# Mutating a minibinder against a Bacteroidales NADAR domain

The target was a NADAR domain-containing protein from Bacteroidales, possibly just one domain of it.

Target sequence: MNFYSIAPFIQEFYPEYYSIETYPVSECVAIRKVKEFWGILGNFAPTPIVINNVTFKTSELLFQLMKFKDEEPVKAVFSANNPKMTTKHWEKTHRREDWGKIIVDAMKFCLTKKYEQSEDFRKELERSKGKYIVEDQTSFPKKTPDTWGVKQQGDNYVGPNLLGRLLMELRDNGKLEYKLPDDAFTFLQYLK

Starting 64-residue binder: SDDEPLTPEEDIVFEIVYHLFLRLEKATDPEIRAELKAEIRALLKAYPEVFPDMEKSVDQMDAQ

Nothing was measured in the lab: all structures were computed, and each outcome was judged from the predicted interface.

The binder's helix 1 lay against a target helix. Binder F14, Y18 and F21 gathered around target M85, while binder D11 and E15 formed salt bridges with target K92. Helix 3 reached target K33, N81, N82, K84, M85 and P141, and the acidic N-terminal loop met target K67, K142 and T147.

Each mutant of the binder was compared with the parent sequence, meaning the best design up to that point.

## 1. Y18->Q

With Y18->Q, predicted affinity was far lower. The tyrosine had rested on target M85, T86 and H89, and without it the model could not place the binder reliably. Glutamine probably lacked the broad, flat surface needed to cover that patch.

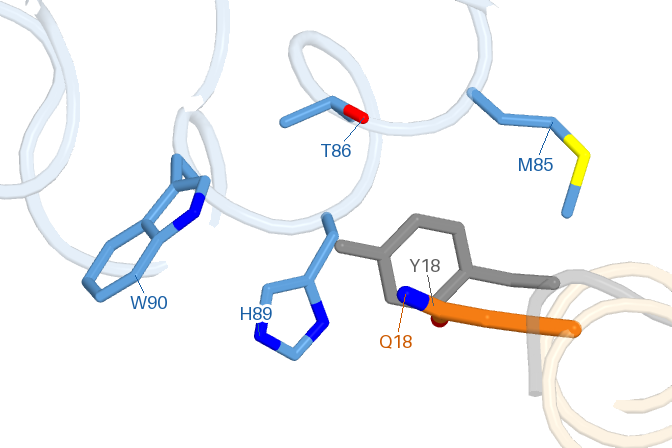
Y18->Q beside target M85, T86, H89 and W90, with the old side chain gray, the new one orange and target residues blue. In every panel, a dashed line is a polar contact in that particular model; the text counts only contacts that most of the models share.

## 2. Q60->E

Q60->E left predicted affinity essentially unchanged. The glutamine had leaned on target N81, which glutamate only grazed, and binder E55 lost its salt bridge to target K33. Neither contact seemed to matter much, and the parent sequence was retained.

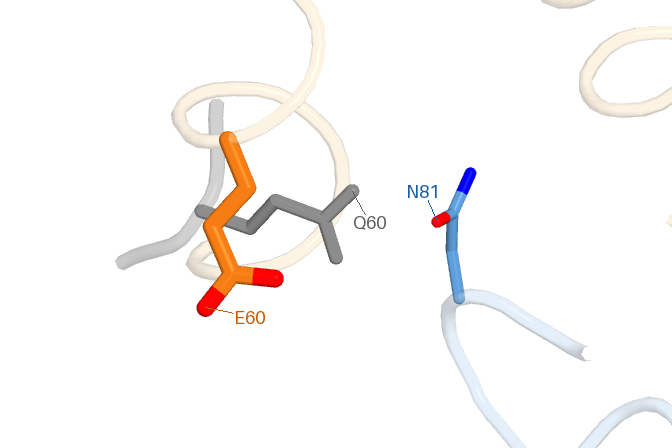
Q60->E near target N81.

## 3. D2->Q, E15->W, Y18->L, E55->K

Combining D2->Q, E15->W, Y18->L and E55->K made predicted affinity much lower. No trustworthy binding pose emerged. The mutations removed the acidic partners of target K67, K92 and K33 along with the ring at binder position 18, so no single loss could be blamed.

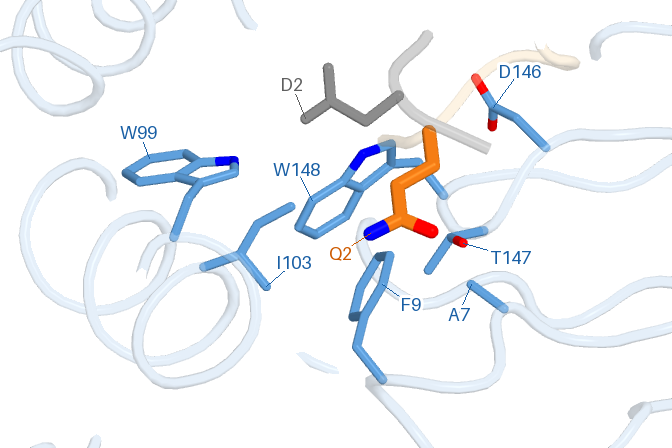
D2->Q near target F9, T147 and W148, with the mutant laid onto the earlier pose.

## 4. F14->H, F21->R, K56->D, S57->R

Predicted affinity was lower for F14->H, F21->R, K56->D and S57->R together. Binder H14 kept target M85 and K88 but lost phenylalanine's contacts with H89 and K92. Binder R21 still lay on target M85, R57 gave up serine's hydrogen bond to target N82, and position 56 remained marginal. Reduced nonpolar packing on helix 1 was one plausible cause.

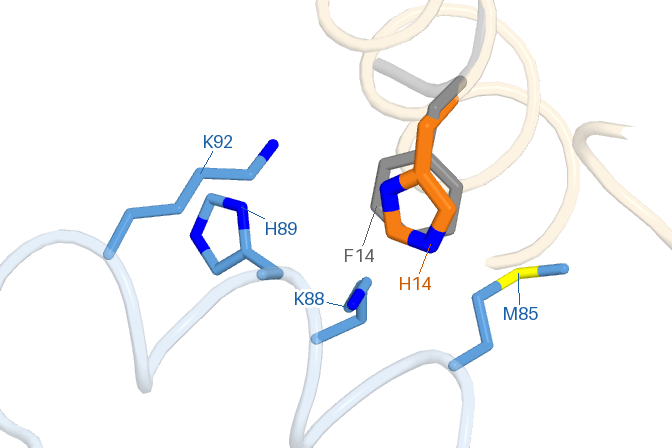
F14->H among target M85, K88, H89 and K92.

## 5. E55->Y

E55->Y made no real difference to predicted affinity. The salt bridge to target K33 disappeared and the tyrosine found no lasting partner, again suggesting that this ion pair was dispensable. The mutation was not kept.

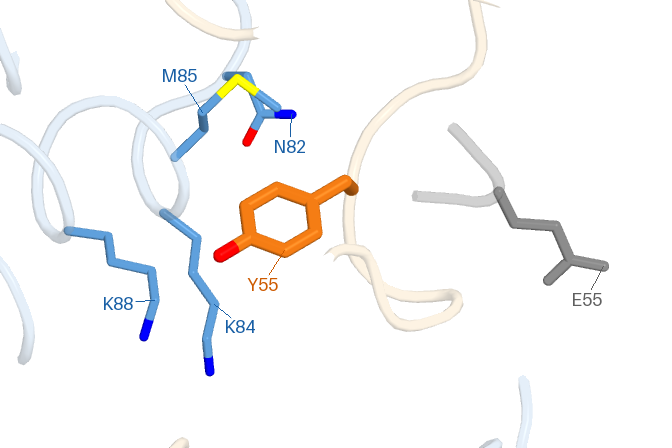
E55->Y with target N82, K84, M85 and K88, the old binder laid onto the new pose.

## 6. L6->Q, F14->D, Y18->L, E49->F

The mutant carrying L6->Q, F14->D, Y18->L and E49->F had far lower predicted affinity. Its placement was too uncertain to read contacts from. Previously, binder L6 had touched target K88 and binder E49 target P141, but the likelier cause was removing both rings that covered target M85 and H89.

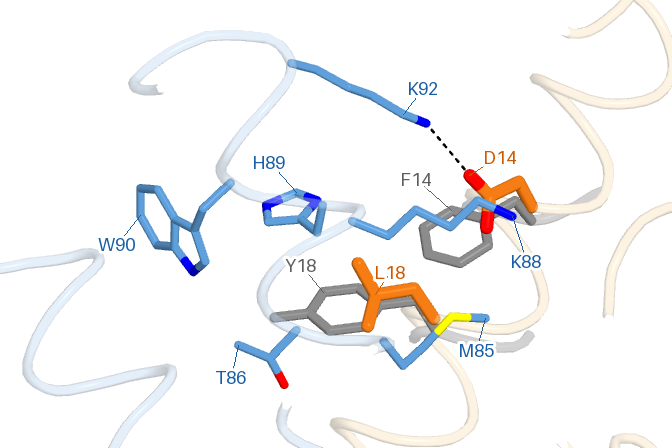
F14->D and Y18->L facing target M85, T86, K88, H89 and K92.

## 7. L6->F, F14->I, E15->S, K56->E

L6->F, F14->I, E15->S and K56->E sharply lowered predicted affinity. Binder I14 no longer reached target M85 or H89. Binder S15 hydrogen-bonded to target K92, but the salt bridges to that lysine from positions 11 and 15 were gone. Binder F6 only brushed target K88, and E56 had no stable partner. New contacts along helix 3 apparently could not compensate.

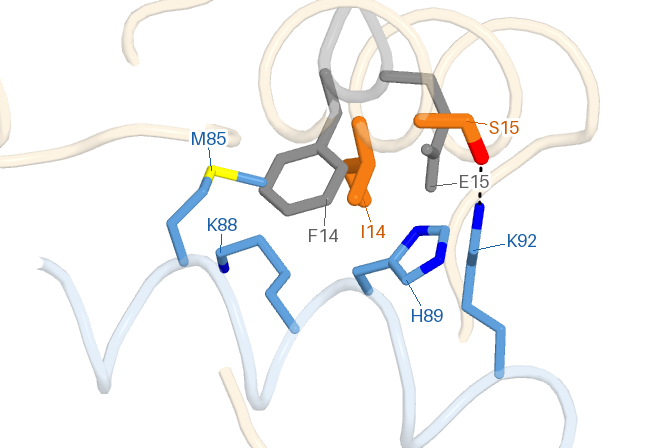
F14->I and E15->S beside target M85, K88, H89 and K92.

## 8. E49->V

After E49->V, predicted affinity held about level. Packing shifted from target P141 to neighboring K142, seemingly an even trade, and the parent sequence kept its glutamate.

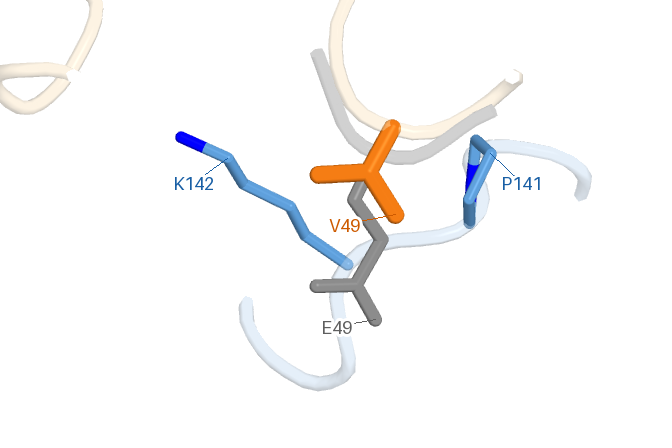
E49->V next to target P141 and K142.

## 9. D3->Y, L6->I, V17->A, K56->R

The set D3->Y, L6->I, V17->A and K56->R gave lower predicted affinity. Binder Y3 settled on target A7, relieving a possible repulsion from target D146 but forfeiting hydrogen bonds to T147. Binder I6 loosened from target K88, and A17 lost valine's faint contact with target M85. These losses may have outweighed the closer packing of binder R56 on target F44.

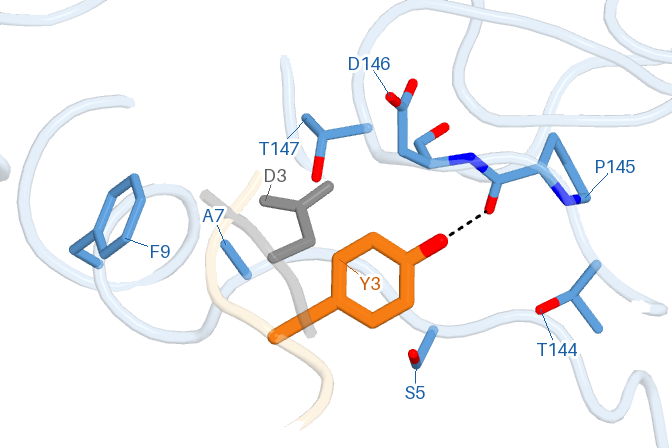
D3->Y near target A7, F9, D146 and T147.

## 10. F51->Y, D53->F, E55->Y, Q60->E

With F51->Y, D53->F, E55->Y and Q60->E, predicted affinity was far higher, and this mutant became the parent sequence. Binder position 51, previously unengaged, now rested on target F140 and P141. Binder F53 traded a salt bridge with target K84 for packing on K88 and a backbone-to-backbone hydrogen bond with M85. Binder Y55 left target K33 for F44 and F140, while E60 made no persistent contact. Binder E49 also gained a salt bridge to target K142.

Burying rings against nonpolar surface probably paid better than exposed ion pairs, which compete with water. E55->Y and Q60->E had each been neutral alone, so the gain seemed to require the mutation at 51, the one at 53, or a combination.

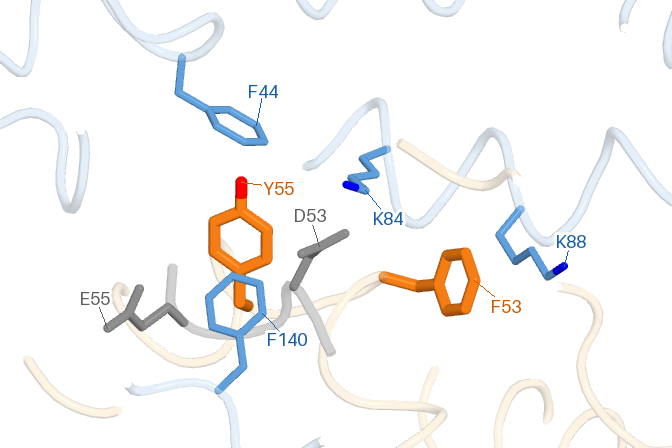
D53->F and E55->Y with target F44, K84, K88 and F140, the old binder laid onto the new pose.

## 11. D11->E, F14->Y, E49->Q, K56->N

D11->E, F14->Y, E49->Q and K56->N left predicted affinity far lower than that of the new parent sequence. Binder E11 kept the bridge to target K92, and N56 stayed on target F44. Binder Y14 exchanged packing on target M85 for hydrogen bonding to the target backbone, while uncharged Q49 lost the bridge to target K142. Bridges to target K67 and K33 also vanished, so the damage may have been spread out.

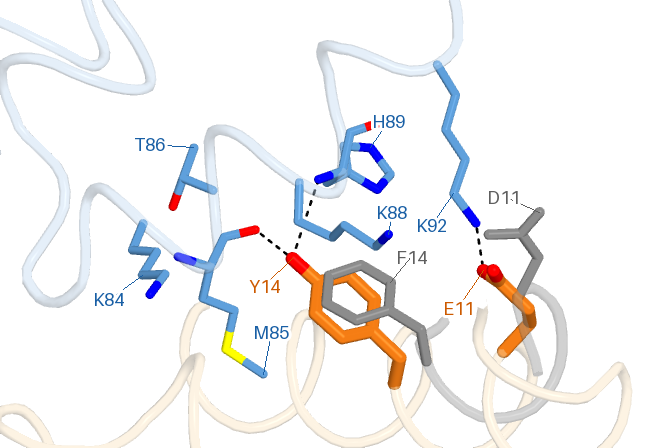
F14->Y and D11->E near target M85, K88, H89 and K92.

## 12. F14->M, F21->R, F53->L, K56->N

Predicted affinity was much lower with F14->M, F21->R, F53->L and K56->N. Binder M14 lost target H89, R21 slipped off target M85, and Y55 moved from target F44 to K33. Binder L53 packed against target K84, M85 and K88, and N56 added a hydrogen bond to the backbone of target V34. These new contacts apparently did not replace the missing rings.

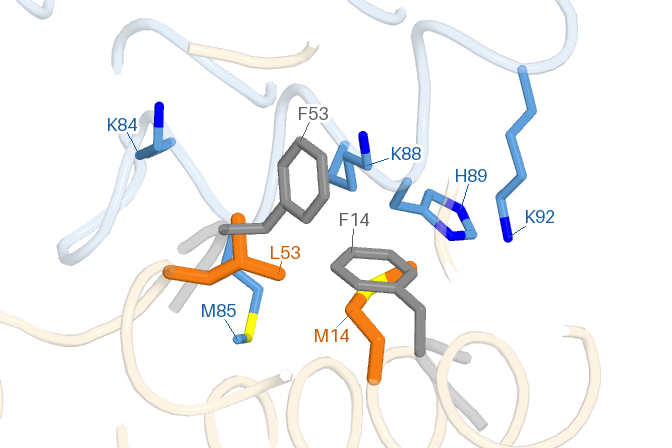
F14->M and F53->L around target K84, M85, K88 and H89.

## 13. D3->Y, L6->F, E15->Q, F53->L

Together, D3->Y, L6->F, E15->Q and F53->L produced far lower predicted affinity. Binder Y3 spread onto target D146 and W148 but lost the hydrogen bonds to T147. Binder Q15 kept its hydrogen bond to target H89 but lacked the charge to pair with K92. Binder F6 and L53 both touched target K88, though L53 lost the backbone bond to target M85. The lost polar contacts may have accounted for the drop.

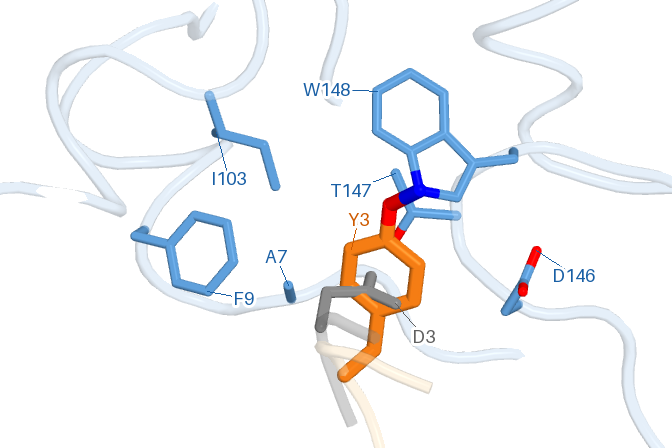
D3->Y among target A7, F9, D146, T147 and W148.

## 14. P52->A

P52->A lowered predicted affinity. Proline had nestled against target F140 and K142, whereas alanine merely skimmed K84. The proline ring probably supplied packing, and its rigidity may also have positioned the aromatic residues on either side.

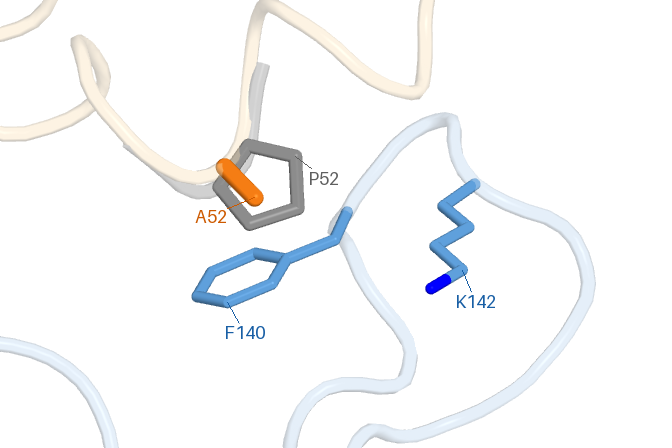
P52->A beside target F140 and K142.

## 15. K56->Y

For K56->Y, predicted affinity was higher, and the mutation joined the parent sequence. Lysine had packed against target F44, and tyrosine covered V34 as well. Its ring probably buried more of this nonpolar patch.

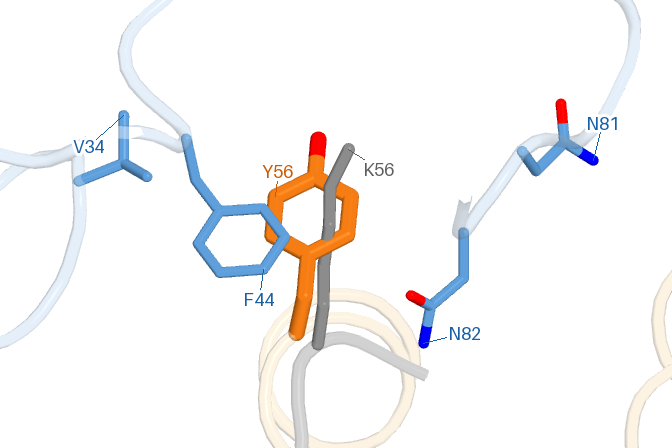
K56->Y near target V34, F44, N81 and N82.

## 16. Y56->E

Y56->E resulted in lower predicted affinity. Glutamate retained target F44 but lost V34, supporting the idea that this patch suited a broad, uncharged side chain. Tyrosine stayed.

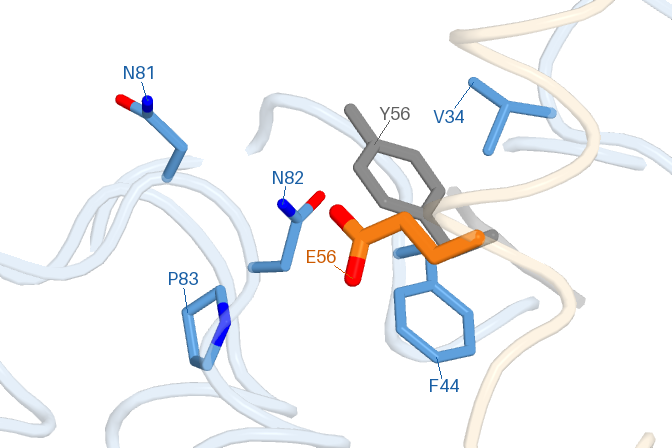
Y56->E near target V34, F44, N81 and N82.

## The best design

Mutant 15 was the best overall, with a confidently modelled interface and far higher predicted affinity than the start. It carried F51->Y, D53->F, E55->Y, K56->Y and Q60->E.

Final sequence: SDDEPLTPEEDIVFEIVYHLFLRLEKATDPEIRAELKAEIRALLKAYPEVYPFMYYSVDEMDAQ

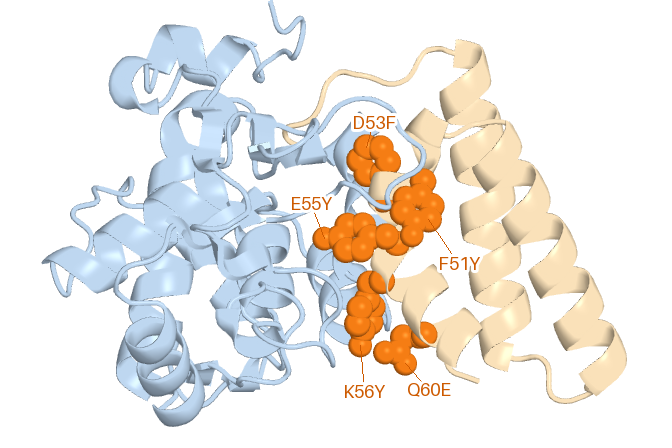
The final complex, with the target pale blue, the binder pale orange and side chains that differ from the start as orange spheres.

## What this target wants

On helix 1, the predictions favored aromatic side chains around target M85 and H89, with binder Y18 best supported by a single mutation. Every replacement of binder F14 or F21 came with lower predicted affinity, though always alongside other mutations. Acidic binder D11 and E15 complemented target K92.

On helix 3, they favored proline at binder position 52 and tyrosine at 56, each tested alone. Binder Y51, F53 and Y55 were favored as a group, covering target F44, K88, F140 and P141. Binder positions 49 and 60 tolerated the single changes tried in the starting design.

The predictions argued against shrinking the helix 1 rings or making them more polar, removing the acids facing target K92, and placing a charge against target V34 and F44.